# A nanobody against a Sphingomonas VapC toxin

The starting design is a 118-residue nanobody modelled against the helices and adjoining loops of a VapC family toxin, part of a type II toxin-antitoxin system in Sphingomonas.

Target sequence: MIRALDTNILLRLLTGDDADQARVARSIIDEDFIVTATVFIETAWVLRSRYGWNRTKLAQGLRMVIDLPHAVSVPDHAAWAIDRLEAGADFADMMHIATAAGATRFATFDQGVAKKAGAAAPLSIETLA

Starting nanobody: QVQLVESGGGLVQAGGSLRLSCAASGSVSSLFAMGWYRQAPGKERELVAAIEVLIGDTYYADSVKGRFTISRDNAKNTVYLQMNSLKPEDTAVYYCAAGEGNDEPDYWGQGTQVTVSS

Predicted complex (target, then binder):
């Protein structure tokens, strides 16, 4: 059996703000699970906006999740996107780039996206006028 | 149930160093965080340093930042407090503590005396 995890399971695991649910979350990650890109984006946003986490702690927490032994599926290029988040990039933008399988370019009106994605971006960035 | 056993306390001259150890046993997989509190005579117990078990993020009281370092050996379920540049004001009973959540500790050690002489 493989579970897909809801954002709140990751929040309990990472914050410990409910001891009983955190204990359950710790047992859940001992069995095979997946985390989708939308859950990663939401988790990052909630940790930053509701819990006041800085970029360093946020990157540490997200890296820990993708490195868990029973994480059998995480978003493509999630490690790259987390590195960019720590360096100052918007995490949602990086995750959009990371998961654009089948595209040859990522198009944006935002001139800052190419700079924030950096030279190791998994997809060419096209900045439109 | 979690049991915490401290060691490494003692008498040291000002400017010296000590390393405290705290070994956790029992239901250690339930722990969210471990840390150190201290209590001087006539004073309230205060948080000195803490470390989150899973993420490894650390916290320090302002009075010890730059002088004390908390660390954890994952394989041994042991936390350490390296105390450098000790001052007479650091004299206290030091308690290892652990919690299953991010709130008040659930488990306490017996305490170890640290005495810093001038």
């Amino acid at each position: 059996m493989i579970r897909a995890l809801d954002t709140n399971i990751l929040l309990r695991l990472l914050t410990g703000d409910d001891a009983d649910q955190a204990r359950v979350a710790r047992s859940i990650i001992d069995e095979d699970f997946i985390v989708t890109a939308t859950v990663f984006i939401e988790t990052a946003w909630v940790l930053r906006s509701r819990y006041g986490w800085n970029r360093t702690k946020l990157a540490q927490g997200l890296r820990m999740v993708i490195d868990l032994p029973h994480a059998v599926s995480v978003p493509d290029h999630a490690a790259w996107a987390i590195d960019r988040l720590e360096a100052g990039a918007d995490f949602a933008d990086m995750m959009h780039i990371a998961t654009a399988a089948g595209a040859t370019r990522f198009a944006t009106f935002d001139q800052g996206v190419a700079k924030k994605a950096g030279a190791a971006a998994p997809l060419s960035i096209e900045t439109l006028a | 149930q979690v049991q915490l056993v401290e060691s490494g306390g003692g008498l040291v001259q000002a400017g010296g160093s000590l390393r405290l150890s705290c070994a956790a046993s029992g239901s250690v997989s339930s722990l969210f965080a471990m840390g150190w509190y201290r209590q001087a005579p006539g004073k309230e117990r205060e948080l000195v340093a803490a470390i989150e078990v899973l993420i490894g993020d650390t916290y320090y009281a302002d009075s010890v930042k730059g002088r004390f370092t908390i660390s954890r050996d994952n394989a041994k379920n042991t936390v350490y407090l390296q105390m450098n540049s000790l001052k007479p004001e650091d004299t206290a009973v030091y308690y290892c503590a652990a919690g299953e959540g991010n709130d008040e500790p659930d488990y306490w050690g017996q305490g170890t005396q640290v005495t810093v002489s001038s």

Numbering runs sequentially along each chain, without an antibody scheme. In the binder's CDR1 loop, S30 makes a backbone hydrogen bond to target R26, and F32 rests on target T15 and G16. In CDR2, L54 lies against target L13 and M64, I55 sits among target L14, W53, Q60 and G61, and E52 and D57 form salt bridges with target K57. In CDR3, E100 engages target R23 and R26, while N102 meets the target's T15 to D17 stretch.

All structures, and the effects of all substitutions, are computed rather than measured. Each trial alters the baseline, the best binder so far.

## Trial 1: D57S

Binder D57 lies against target K57 and pairs with its charge. With serine there, the design scores above the start and becomes the baseline. S57 only grazes target K57 and Q60. Since binder E52 already pairs with that lysine, a second carboxylate may not repay the cost of shedding its water.

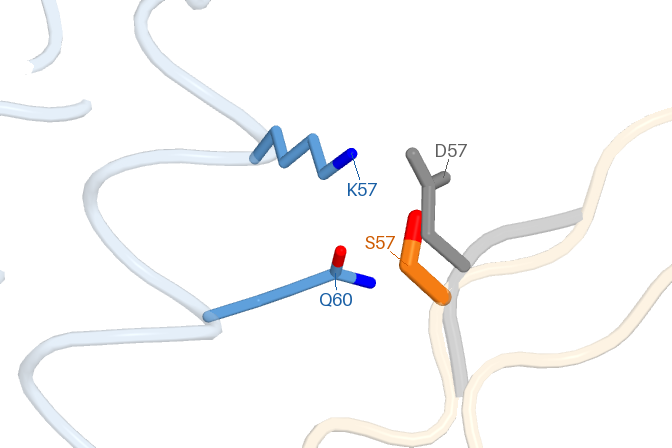
D57S beside target K57 and Q60, with the old side chain gray, the new one orange and target residues blue. Throughout, dashed lines are the polar contacts of just the one model drawn; the text follows the consensus of the predictions, so the two can differ.

## Trial 2: S29Y

Tyrosine replaces binder S29, which makes a backbone hydrogen bond to target R26. The variant is predicted to bind far more weakly and is dropped. It has no reliable placement on the target, so contacts cannot explain the loss.

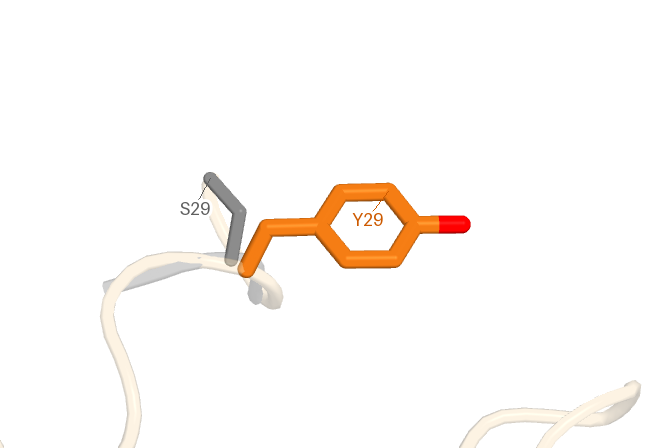
S29Y laid onto the baseline pose, with no target residue close enough to draw.

## Trial 3: S30Y and L54Y

Both S30, with its backbone bond to target R26, and L54, against target L13 and M64, become tyrosine. The pair scores below the baseline and is not kept. Y30 leans on target R23 and Y54 on target L13, R26 and M64, while binder S57 gains a hydrogen bond to target Q60. However, binder positions 29 and 30 lose their backbone bonds to R26, which may outweigh the added packing.

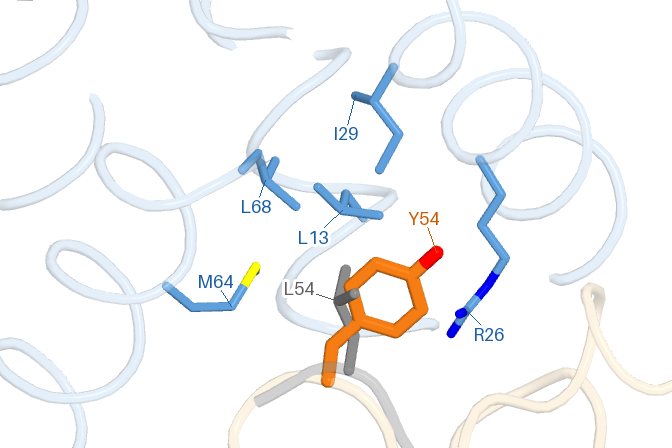
L54Y among target L13, R26, I29, M64 and L68.

## Trial 4: L31F and F32I

Binder L31 only brushes target R26, whereas F32 covers target T15 and G16. Moving the aromatic ring to position 31 and leaving isoleucine at 32 is computed to be highly unfavorable, so the baseline stands. The pose becomes uncertain. Branched isoleucine may cover the glycine backbone less well than a flat ring, although neither substitution is isolated.

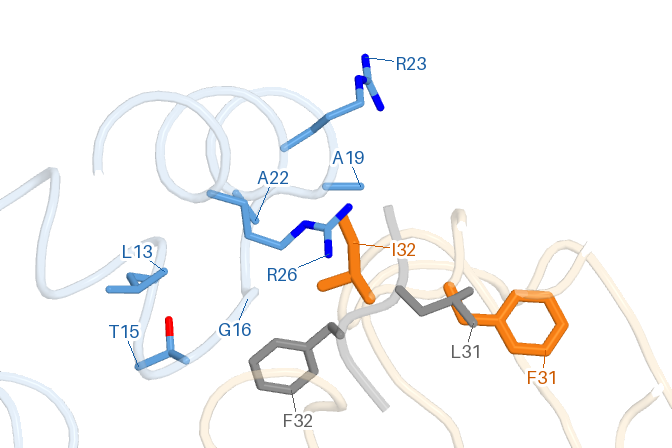
L31F and F32I near target T15, G16 and R26.

## Trial 5: L31I and E52G

Isoleucine replaces L31 at the edge of target R26, and glycine replaces E52, the salt-bridge partner of target K57. Predicted binding is much worse, and both are discarded. No dependable complex emerges. Removing the remaining acid paired with K57 is a plausible cause, but glycine's flexibility or L31I could contribute.

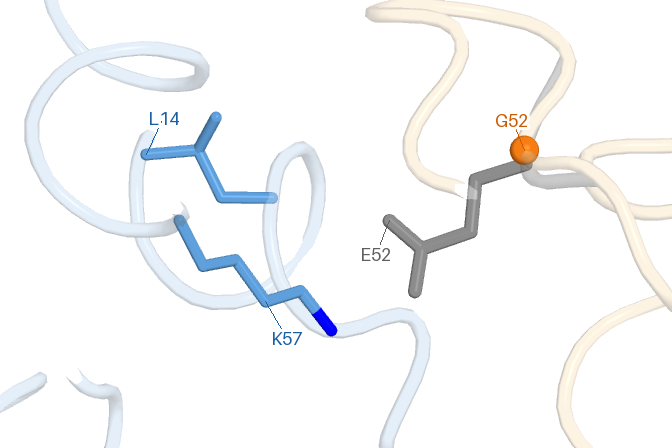
E52G laid onto the baseline pose, beside target L14 and K57.

## Trial 6: S29Y and L31Y

Tyrosines replace S29, backbone-bonded to target R26, and L31, which skims the same arginine. This design is predicted to bind far more tightly and becomes the baseline.

Y29 keeps the backbone bond and lays its ring against target I29 and D30, while Y31 still hardly reaches R26. Elsewhere, binder S57 gains a hydrogen bond to target Q60, E100 regains the salt bridge to target R23 seen in the starting design, and L54 loses contact with target L13. Because S29Y alone is strongly unfavorable, its value appears to depend on position 31, where a ring may shape the loop so that Y29 can settle on the target.

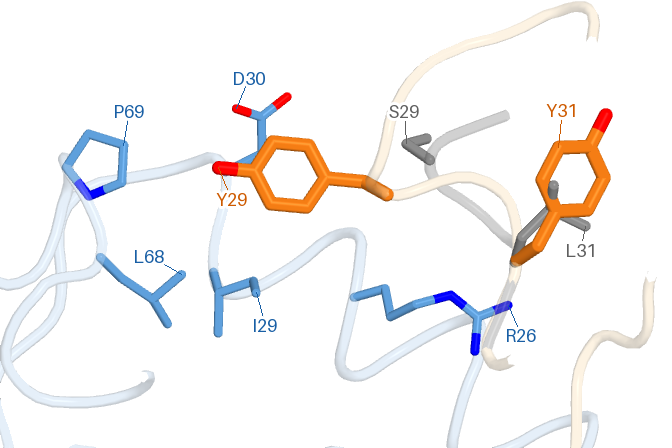
S29Y and L31Y near target R26, I29 and D30, with the old binder laid onto the new pose.

## Trial 7: S57D and N102R

S57, now bonded to target Q60, reverts to aspartate. Arginine replaces N102, which hydrogen-bonds to the backbone of target T15 and G16. The result scores far below the baseline and is set aside. Its placement is unreliable. The reversal undoes an earlier gain, and arginine is probably too long to reproduce asparagine's close-range bond to T15.

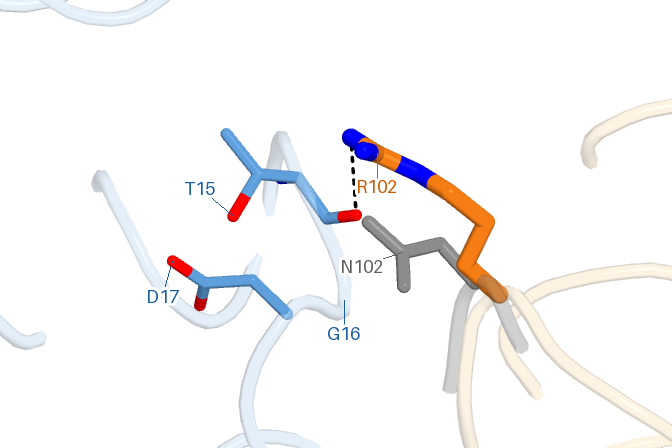
N102R beside target T15, G16 and D17.

## Trial 8: Y29S and S30L

Binder Y29 and S30 both make backbone bonds to target R26, and Y29 also covers target I29 and D30. Changing them to serine and leucine greatly weakens predicted binding, leaving the baseline unchanged. No clear pose remains. Loss of the ring's packing, new bulk at position 30, or both could be responsible.

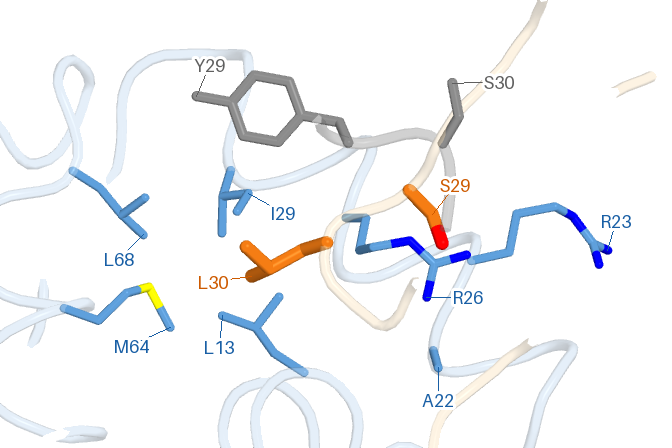
Y29S and S30L laid onto the baseline pose, near target R23, R26 and I29.

## Trial 9: Y29S and N102R

Serine replaces the Y29 ring on target I29 and D30, and arginine replaces N102 at target T15 and G16. The combination is computed to be strongly unfavorable and is dropped. S29 merely grazes target R26. R102 keeps the backbone-to-backbone bond with G16, which needs no particular side chain, but loses the T15 bond and the packing against G16. Binder L54 recovers target L13, apparently too little to offset losses in two loops.

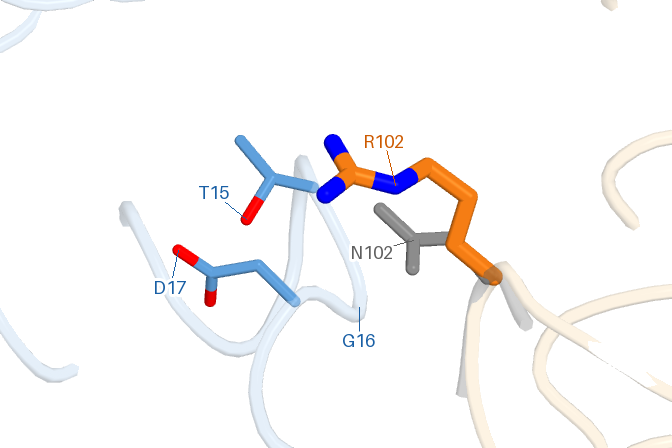
N102R with target T15, G16 and D17.

## Trial 10: F32Y and N102Y

F32 rests on target L14, T15 and G16, and N102 bonds to the same stretch. With tyrosine at both positions, the nanobody is predicted to bind much worse, and the baseline stays. The complex is poorly defined. Both side chains grow, so they may crowd a place where the binder closely approaches the target backbone.

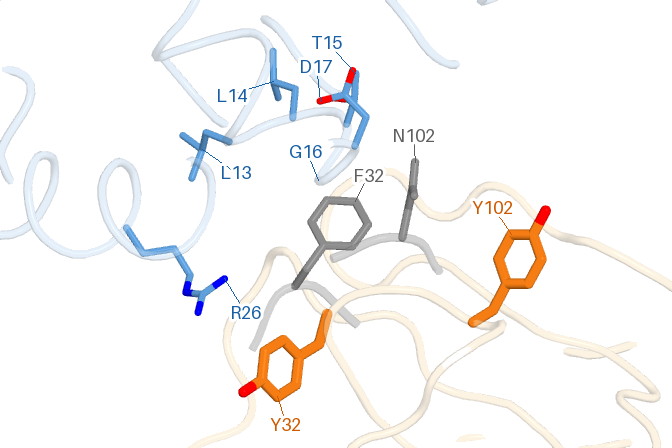
F32Y and N102Y around target L14, T15, G16 and D17.

## Trial 11: L54V

Valine replaces binder L54, which touches target M64. This substitution alone scores far below the baseline and is rejected. The variant cannot be placed with confidence. Valine is also hydrophobic, but it is shorter and branches nearer the backbone, suggesting that reach and shape matter here.

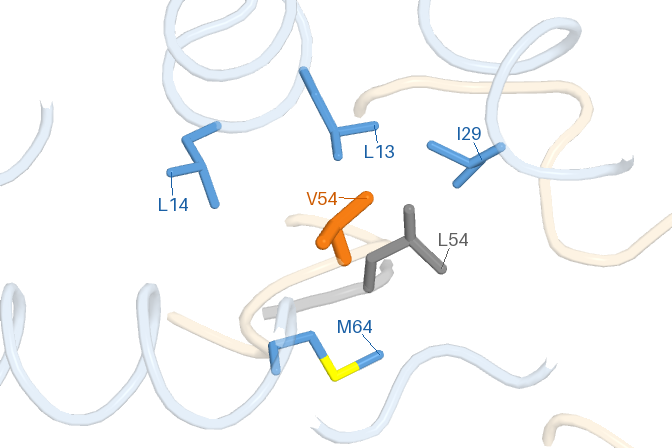
L54V among target L13, L14, I29 and M64.

## Trial 12: I55S and E100W

I55, nestled against target L14, Q60 and G61, becomes serine. E100, with a salt bridge to target R23 and a backbone bond to target R26, becomes tryptophan. Binding is predicted to be far weaker, and neither is retained. No trustworthy pose results. The pair removes both a hydrophobic contact and a complementary charge, and either could explain the decline.

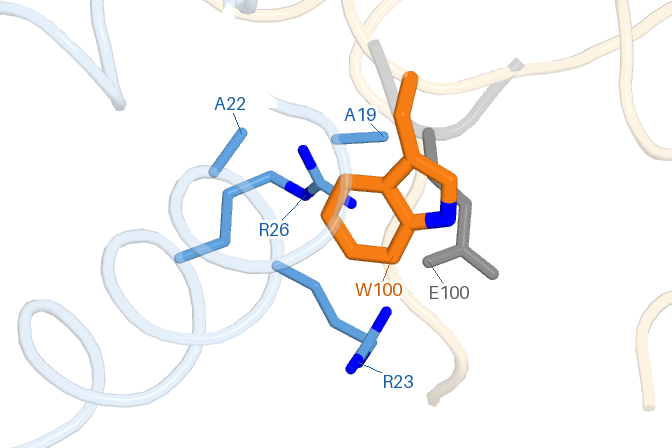
E100W laid onto the baseline pose, near target A19, A22, R23 and R26.

## Trial 13: F32Y and N102R

Binder F32 and N102, which converge on target T15 and G16, become tyrosine and arginine. The variant scores far below the baseline and is discarded. Its position on the target is uncertain. Every design carrying N102R has fared badly, consistent with a need for the short amide, but each also carries another substitution.

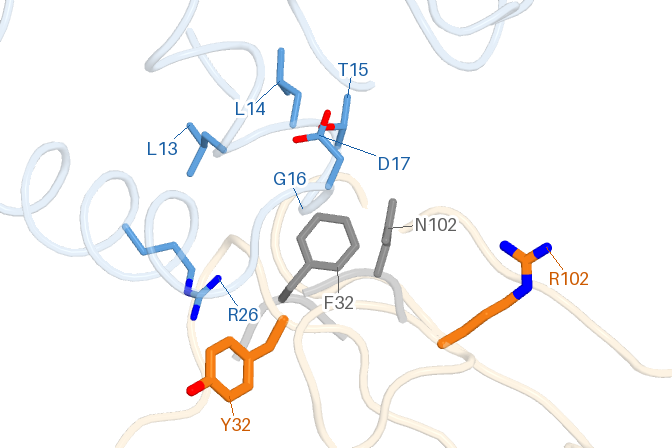
F32Y and N102R laid onto the baseline pose, around target L14 to D17.

## Trial 14: E100R and G101K

Arginine replaces E100, the partner of target R23, and lysine replaces G101, which lightly touches target G16 and A19. The change is computed to be very unfavorable and is not adopted. There is no settled pose to inspect. The new positive charges may repel R23, and lysine may not fit where glycine does.

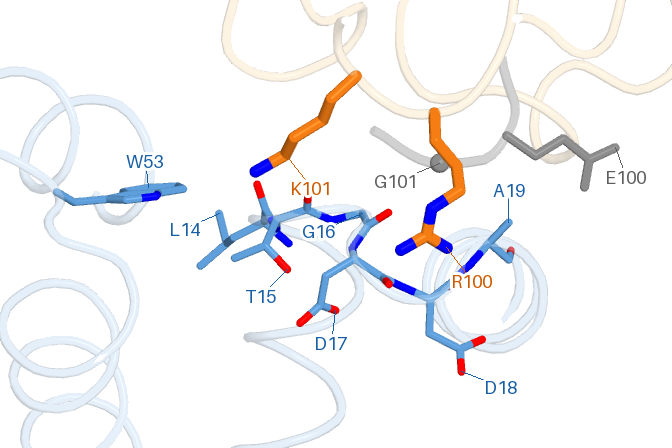
E100R and G101K laid onto the baseline pose, near target G16, D17, D18 and A19.

## Trial 15: Y31D and F32H

Y31, at the fringe of target R26, becomes aspartate, and F32, over target L14 to G16, becomes histidine. The design is predicted to bind far worse, so the baseline holds. No convincing arrangement is found. Aspartate may remove the ring's support for CDR1, while histidine offers a smaller, more polar packing face.

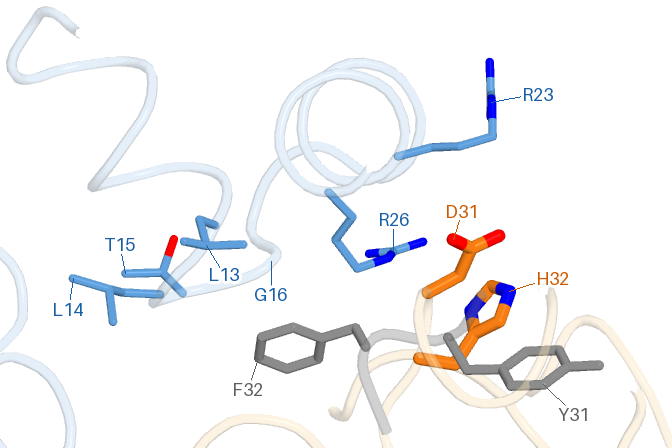
Y31D and F32H laid onto the baseline pose, near target L14, T15, G16 and R26.

## Trial 16: Y31F and G99A

Y31, scarcely touching target R26, loses its hydroxyl, and G99, which has no persistent target contact, gains a methyl group. The pair scores above the baseline and replaces it. Contacts do not explain the gain, since F31 and A99 remain as peripheral as their predecessors. Either might help the binder's loops hold their shape.

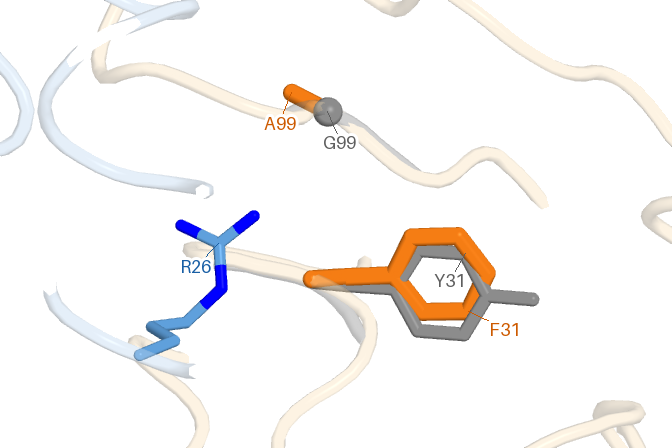
Y31F and G99A, with target R26.

## Trial 17: L54R and E100K

Arginine replaces L54 against target M64, and lysine replaces E100 opposite target R23. The variant is predicted to bind much more weakly and is dropped. Its pose is unresolved. A charge in the hydrophobic patch and a reversed charge beside R23 are both plausible penalties.

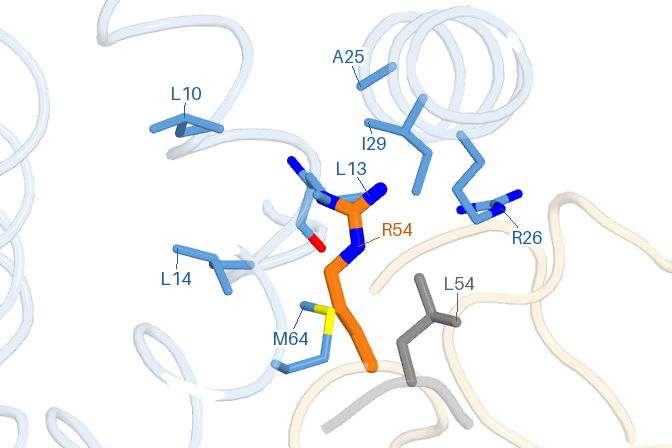
L54R laid onto the baseline pose, among target L13, L14, R26, I29 and M64.

## The design with S29Y, L31F, D57S and G99A

The best design overall comes from trial 16. It scores far above the start, and its interface is predicted with confidence.

Final sequence: QVQLVESGGGLVQAGGSLRLSCAASGSVYSFFAMGWYRQAPGKERELVAAIEVLIGSTYYADSVKGRFTISRDNAKNTVYLQMNSLKPEDTAVYYCAAAEGNDEPDYWGQGTQVTVSS

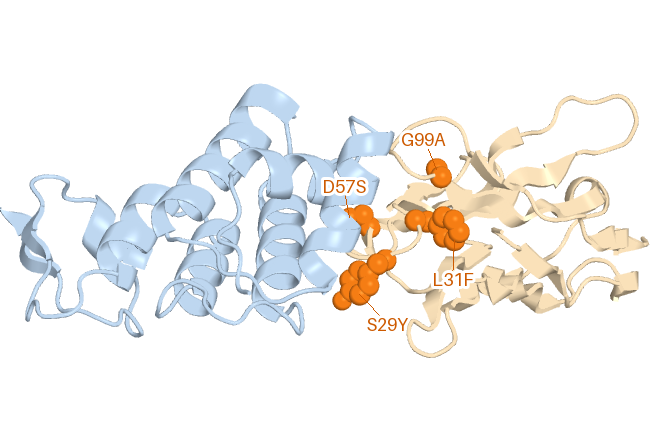
The final complex, with the target pale blue, the binder pale orange and side chains that differ from the start as orange spheres.

The predictions favor a hydrophobic center, with binder L54 reaching target M64, I55 against target L14, W53, Q60 and G61, and F32 over target L14 to G16. Around it, acidic E52 and E100 pair with target K57 and R23, neutral S57 bonds to target Q60, and compact N102 bonds to the backbone of target T15 and G16. In CDR1, Y29 and small S30 make backbone bonds to target R26. The Y29 ring adds packing on target I29 and D30, but is favored only alongside an aromatic residue at binder position 31.

The clearest things to avoid, each tested alone, are valine at binder position 54, aspartate at 57, and tyrosine at 29 while 31 remains leucine. Paired substitutions argue less directly against removing either acid, adding positive charge at 54 or 100 to 102, enlarging 30, 54 or 102, and replacing F32 or I55.